User: A phenylalanine sits at the heart of a largely hydrophobic, helical site on an ArsR/SmtB family transcription factor from Enterobacter. How does a 77-residue minibinder meet it?

The target sequence is: MDNAEKHLYSQMGSIARLLGNGHRMEILVHLAEKDLSVNILSALTGLSINNISKHLQTLRHGNFVLCQKKGRSNIYKLADDSIKSFLTSLRFFVESDNGAKDK

The starting binder is: SPRTQRQIRETRRTVRILVAEVRAATRAAKQAVADSGGSERRKLRLRLLLNVIGSFLIFALHVIKRATINELRAADQ

Here is the predicted structure of the unmutated complex.
Amino acid sequence: MDNAEKHLYSQMGSIARLLGNGHRMEILVHLAEKDLSVNILSALTGLSINNISKHLQTLRHGNFVLCQKKGRSNIYKLADDSIKSFLTSLRFFVESDNGAKDK
Amino acid sequence: SPRTQRQIRETRRTVRILVAEVRAATRAAKQAVADSGGSERRKLRLRLLLNVIGSFLIFALHVIKRATINELRAADQ
Repeated sequence: MDNAEKHLYSQMGSIARLLGNGHRMEILVHLAEKDLSVNILSALTGLSINNISKHLQTLRHGNFVLCQKKGRSNIYKLADDSIKSFLTSLRFFVESDNGAKDK
Repeated sequence: SPRTQRQIRETRRTVRILVAEVRAATRAAKQAVADSGGSERRKLRLRLLLNVIGSFLIFALHVIKRATINELRAADQ
């Protein structure tokens, strides 16, 4: 196994860890609708500004989000439209499982 | 550097090819589900799962592309 393959597995592991947190998923869902600041994300999620900032830094380091300064605020956005497609597909699958179980 | 710029272009091209291949494989798998036996509920769930798998692979490819390009630029100083 060469260094390129080990790097690939490391990237795959990082992606899995980033997606395995419900707070980060909620943040990503909000960013899929609109580019948002830490303050607005804090208000939407009910999480503290410190919590949101830590999650956003984790997502930024993992290349899930980008940060752009607009005036005095840091505005976050999804790094690529492909994550929006993934989040939408995942939501539909989960919702179909809950609603289609005939429970 | 010219070598770094060539590597970046090659990375982008490779990811474009892989994304197209994932899309083609996803379409083929969804067609196979549509042609299979089974209940409409089962077919729906399989189609939605294929959408999750396909979109995840495309998203992961874009993350890997971005990470690779960032590393190439960092190594170039």

Model: The binder lays its second helix across the site, with Ser55, Phe56 and Phe59 against that residue, the target's Phe86. All structures and binding changes here are computed, and none is measured.

User: What happens on changing the binder's leucine 48 to isoleucine? The leucine rests on the target's Phe92 and Phe93.

Model: Predicted binding is far weaker, and no reliable bound arrangement emerges. Isoleucine branches closer to the backbone, so these rings may need leucine's particular shape.

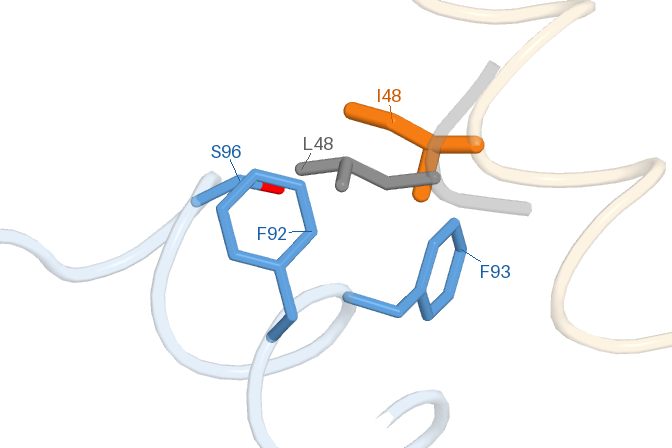
Leucine 48 to isoleucine beside the target's Phe92, Phe93 and Ser96, with the old side chain gray, the new one orange and target residues blue. Throughout, dashed lines are the polar contacts of just the one model drawn; the text counts only contacts that most of the models share.

User: What about isoleucine 64 to valine with asparagine 70 to histidine? Ile64 grazes the target's Gln11, and Asn70 hydrogen-bonds to its Asn63.

Model: This variant is predicted to bind worse. Neither new residue keeps a lasting hold on the target, and either replacement could be responsible.

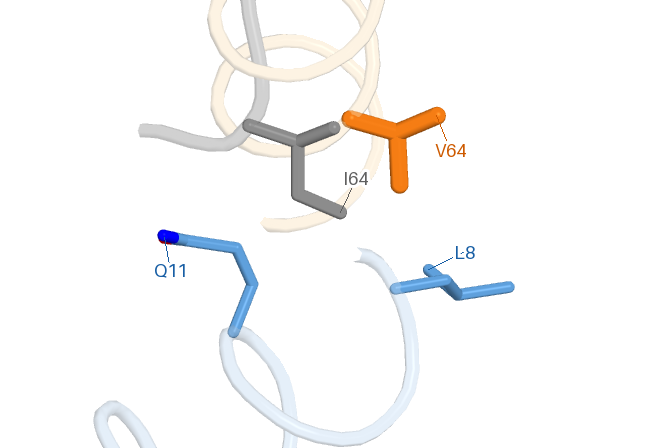
Isoleucine 64 to valine, near the target's Leu8 and Gln11.

User: The binder's Arg45 forms a salt bridge with the target's Asp97. Suppose we pair arginine 45 to glutamine with isoleucine 64 to threonine, next to the target's Gln11?

Model: The modelled interaction gets weaker. Gln45 only brushes the target's Phe93, Asp97 and Ala100, Thr64 still grazes Gln11, and the binder's Ser55 leaves the target's Ser85. The lost salt bridge or the smaller, more polar residue at 64 might matter, but their effects cannot be separated.

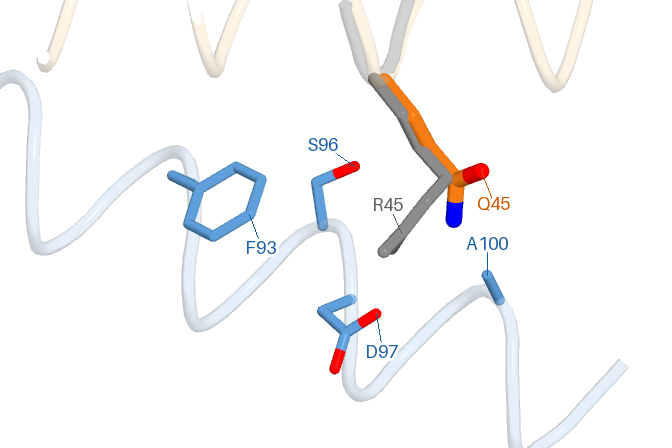
Arginine 45 to glutamine, with the target's Phe93, Ser96, Asp97 and Ala100.

User: And alanine 60 to glycine, where the alanine just reaches the target's Ile15?

Model: The predicted effect is negative. The faint contact persists, and the binder's Arg66 even picks up the target's Leu66. Contacts don't explain the loss, though glycine's flexibility may destabilize the helix.

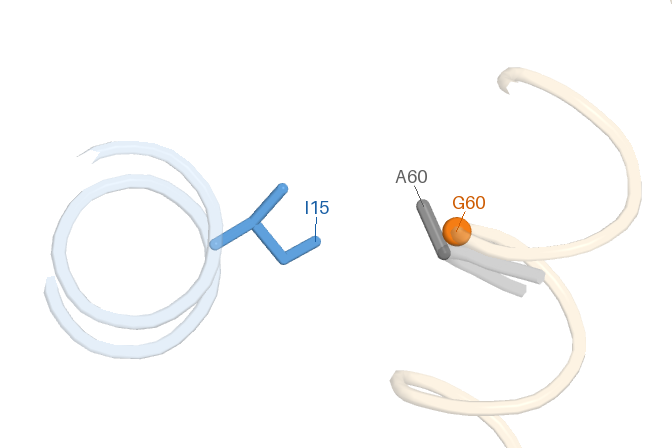
Alanine 60 to glycine, opposite the target's Ile15.

User: How does leucine 48 to tyrosine fare, at the spot against the target's Phe92 and Phe93?

Model: It is predicted to be harmful. Tyrosine keeps both rings and adds the target's Ser96, but the binder's Val63 loses the target's Phe64. The bulkier side chain may shift the helix, again suggesting that shape matters at 48.

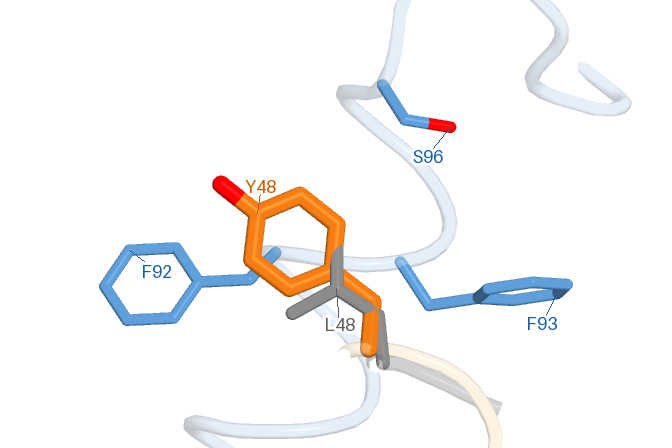
Leucine 48 to tyrosine, with the target's Phe92, Phe93 and Ser96.

User: What of alanine 20 to asparagine? That alanine is on the binder's first helix, with no regular target contact.

Model: Predicted binding is about the same. The asparagine also stays clear of the target, which probably explains the tolerance.

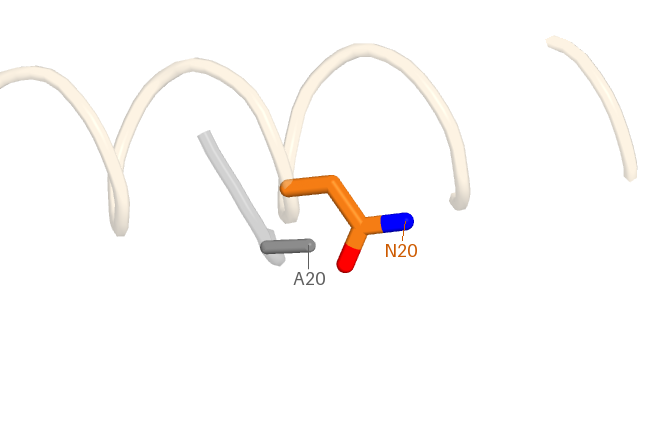
Alanine 20 to asparagine, with no target residue near enough to draw.

User: Take serine 55 to threonine with histidine 62 to asparagine. Ser55 lies against the target's Ser85 and Phe86, and His62 against its Asp80 and Ser82.

Model: The pair is predicted to bind better and becomes the running best. Thr55 keeps the same partners, while Asn62 stays on Asp80 and hydrogen-bonds to Ser82. The binder's Arg66 also gains a salt bridge with Asp80. Threonine's methyl may fill space near Phe86, and a compact amide may suit the polar patch, but neither replacement can be credited alone.

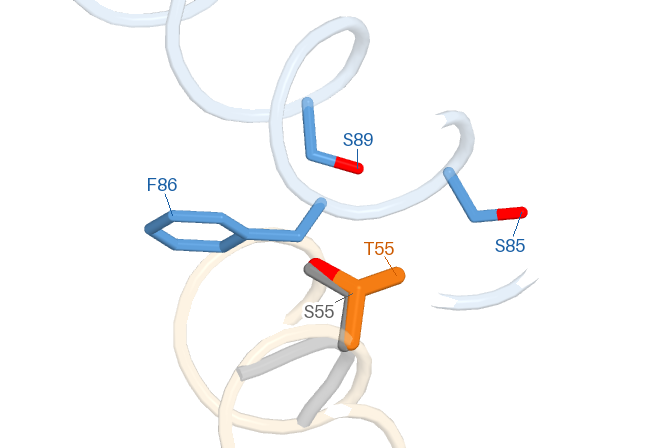
Serine 55 to threonine, beside the target's Ser85, Phe86 and Ser89.

User: On that new running best, what does asparagine 51 to arginine do? The asparagine skims the target's Ser89.

Model: The modelled interaction is essentially unchanged, so Asn51 stays. Arginine skims the same serine and apparently finds no partner for its charge.

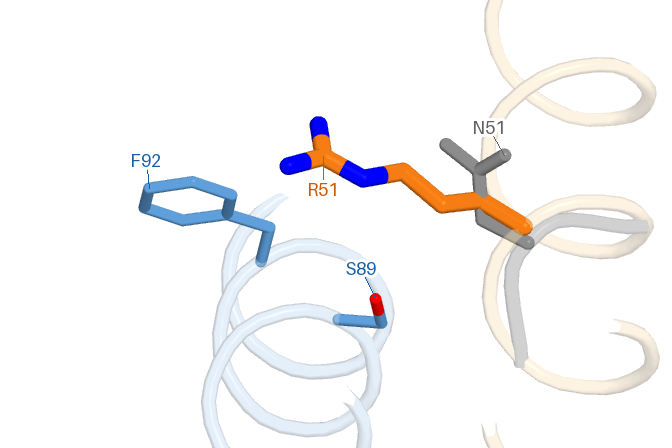
Asparagine 51 to arginine, near the target's Ser89 and Phe92.

User: In the running best, Phe59 nestles among the target's Leu19, Phe64, Ser82, Ile83 and Phe86. What about phenylalanine 59 to histidine?

Model: Predicted binding is much weaker. Histidine hydrogen-bonds to Ser82 and keeps Phe64 and Ile83, but gives up Leu19 and Phe86. Elsewhere, the binder's Val63 loses Phe64, and its Glu71 loses a hydrogen bond to the target's His7. A polar ring probably suits this oily pocket poorly.

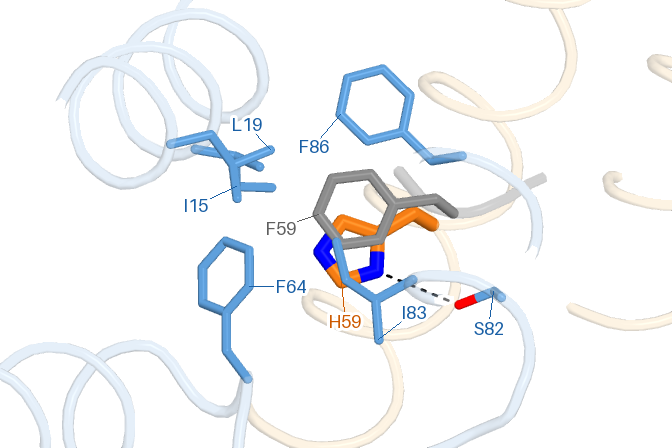
Phenylalanine 59 to histidine, among the target's Ile15, Leu19, Phe64, Ser82, Ile83 and Phe86.

User: And phenylalanine 56 to tryptophan, where the ring lies on the target's Ile15 and Phe86?

Model: That variant is predicted to bind worse. Tryptophan keeps both and reaches the target's Leu19, while the binder's Glu71 lets go of the target's His7. The larger ring may crowd the site, though the contacts give no clear cause.

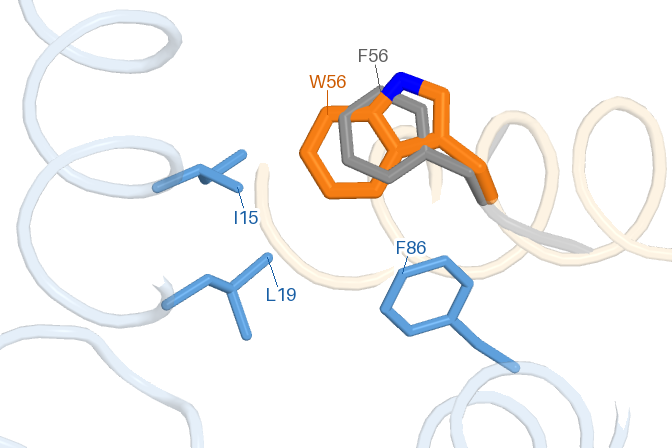
Phenylalanine 56 to tryptophan, against the target's Ile15, Leu19 and Phe86.

User: What does phenylalanine 59 to isoleucine do in the pocket by the target's Leu19, Phe64 and Phe86?

Model: The predicted effect is strongly negative. Isoleucine keeps the pocket contacts except Leu19, but its neighbors rearrange. The binder's Val52 trades the target's Phe93 for Phe86, and Ile58 meets the target's Ser82. The binder's Val63 and Arg66 lose the target's Phe64 and Ala79, respectively. Branching beside the backbone may make the helix sit differently.

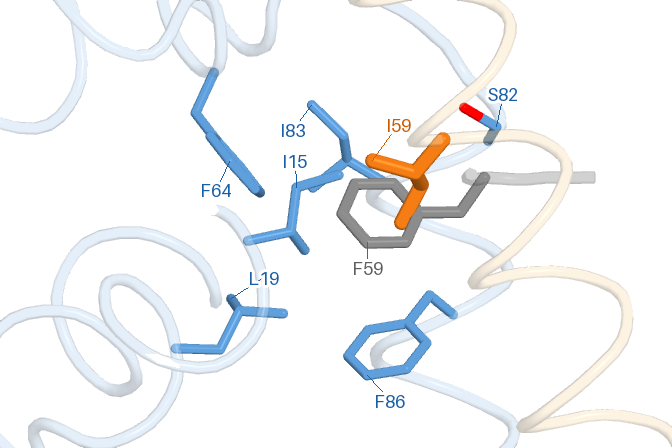
Phenylalanine 59 to isoleucine, with the target's Ile15, Leu19, Phe64, Ser82, Ile83 and Phe86.

User: The binder's Leu57 has no persistent target contact. How does leucine 57 to lysine turn out?

Model: The modelled interaction gets stronger, and this variant becomes the running best. Lysine has no stable partner on the target either, and the bond from the binder's Glu71 to the target's His7 drops out, so contacts don't explain the gain. Perhaps a charged residue suits a position that may face water.

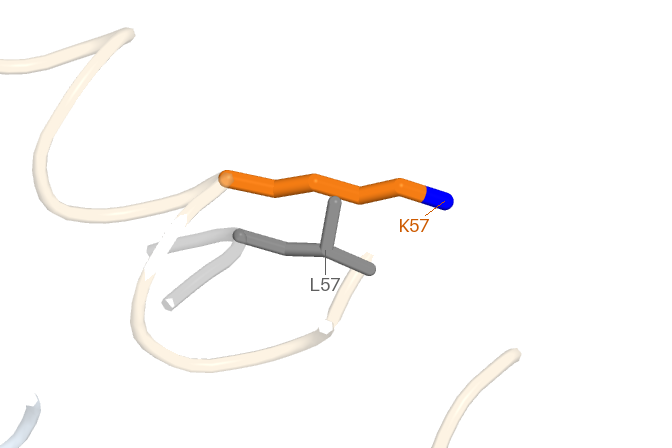
Leucine 57 to lysine, with no target residue within drawing range.

User: What about valine 52 to histidine? The valine sits against the target's Ser89, Leu90 and Phe93.

Model: It is predicted to bind far worse. Histidine hydrogen-bonds to Ser89 and the Leu90 backbone and touches Phe86, but loses Phe93. The binder's Thr55 gains a bond to Ser89, its Lys57 meets the target's Met12, and its Phe59 leaves the target's Leu19. The new bonds probably cannot repay wedging a larger, polar ring into a snug space.

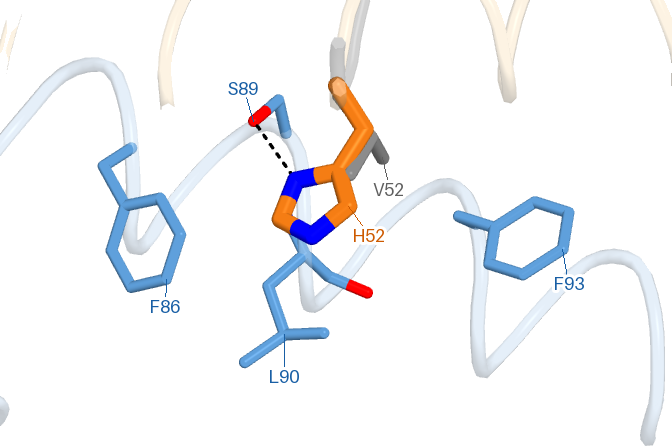
Valine 52 to histidine, among the target's Phe86, Ser89, Leu90 and Phe93.

User: And asparagine 70 to serine? In the running best, Asn70 only grazes the target's Asn63.

Model: Predicted binding holds about level, and Asn70 is kept. Serine makes no lasting contact, while the binder's Ile64 gains the target's Leu8. The light touch on Asn63 seems dispensable in this design.

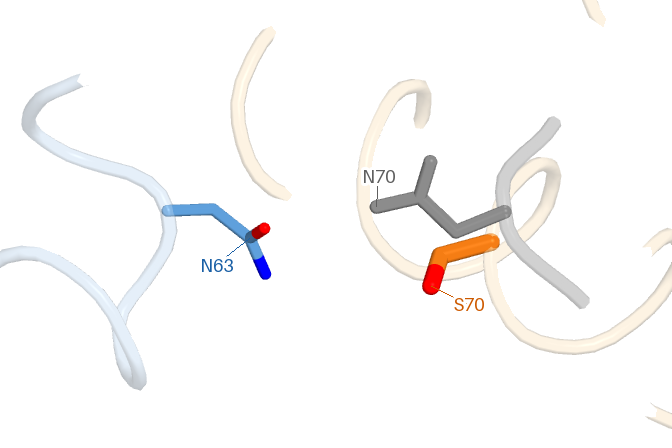
Asparagine 70 to serine, near the target's Asn63.

User: Phe59 now touches the target's Ile15, Leu19, Phe64, Ile83 and Phe86. What follows from phenylalanine 59 to lysine?

Model: The modelled interaction gets far weaker, with no dependable placement of the binder. Burying a charge among these nonpolar side chains is likely to be costly.

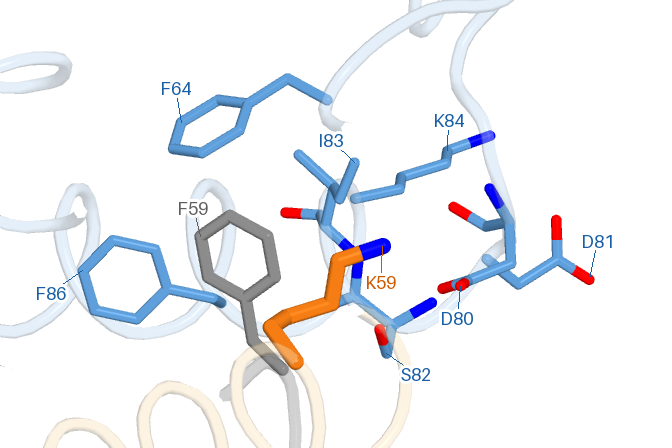
Phenylalanine 59 to lysine, overlaid on the earlier design's pose, with the target's Phe64, Asp80, Asp81, Ser82, Ile83, Lys84 and Phe86.

User: What about phenylalanine 59 to leucine, with the ring starting among those same target residues?

Model: The predicted effect is positive, making this the running best. Leucine holds Phe64, Ile83 and Phe86 while releasing Ile15 and Leu19. It may fit more comfortably because it is nonpolar, unlike histidine or lysine, and branches farther out than isoleucine.

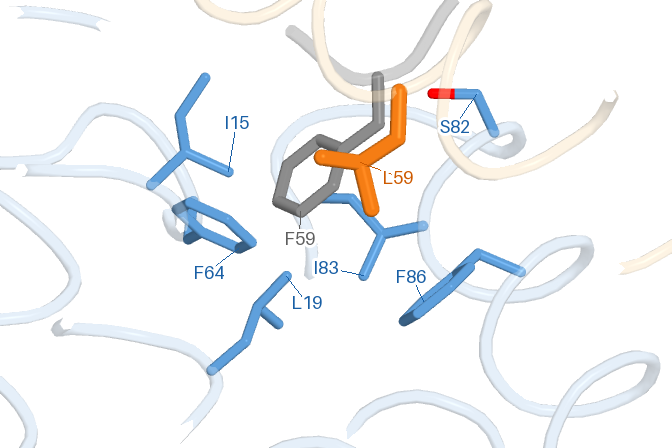
Phenylalanine 59 to leucine, among the target's Ile15, Leu19, Phe64, Ser82, Ile83 and Phe86.

User: How about arginine 45 to histidine with glutamate 71 to aspartate? Arg45 forms its salt bridge to the target's Asp97, and Glu71 again hydrogen-bonds to the target's His7.

Model: The pair is predicted to be harmless but no improvement, so neither is carried forward. His45 rests on the target's Phe93 and Asp97 without a salt bridge, and Asp71 loses its hold. Those outlying links may be optional, or the new packing may compensate.

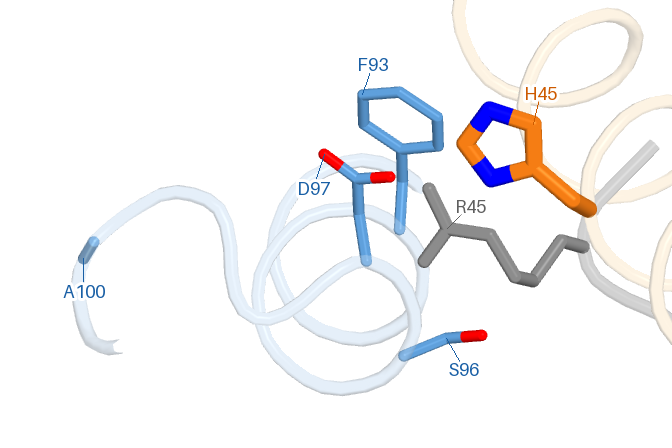
Arginine 45 to histidine, with the target's Phe93, Ser96, Asp97 and Ala100.

User: Which design comes out best overall?

Model: The one combining serine 55 to threonine, leucine 57 to lysine, phenylalanine 59 to leucine and histidine 62 to asparagine. It is predicted to bind far better than the start, with a confidently modelled interface.

Its sequence is: SPRTQRQIRETRRTVRILVAEVRAATRAAKQAVADSGGSERRKLRLRLLLNVIGTFKILALNVIKRATINELRAADQ

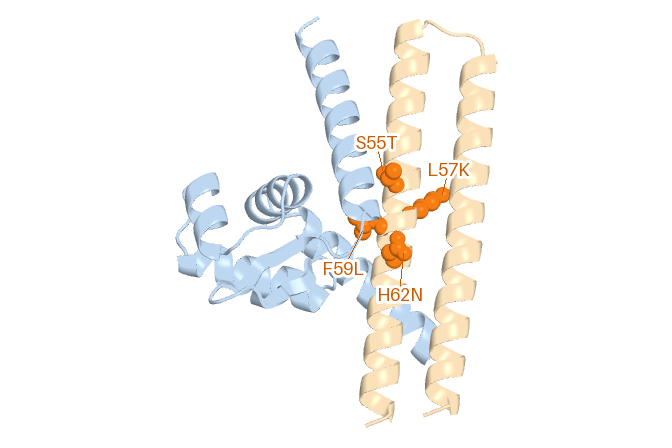
The whole final complex, with the target pale blue, the binder pale orange and side chains that differ from the start as orange spheres.

User: So what does this target want from a binder?

Model: The predictions favor a helix with a closely fitted nonpolar face. The binder's Leu48 and Leu49 cover the target's Phe93, with Leu48 also on Phe92, and the small Val52 fits against the target's Ser89, Leu90 and Phe93. The binder's Phe56 and Leu59 flank the target's Phe86, and its Val63 meets the target's Ile15 and Phe64.

Around that core, they favor Thr55 together with Asn62, which bonds to the target's Ser82, alongside the binder's Arg66 pairing with the target's Asp80. Lys57 is preferred to leucine despite making no steady contact. Binder positions 20, 51 and 70 each tolerate a polar replacement, and the salt bridge from 45 appears negotiable.

They disfavor isoleucine at binder positions 48 and 59, bulkier rings at 48 and 56, glycine at 60, and polar or charged side chains buried at 52 or 59. In these predictions, the shape and character of the core residues count for more than added contacts or hydrogen bonds.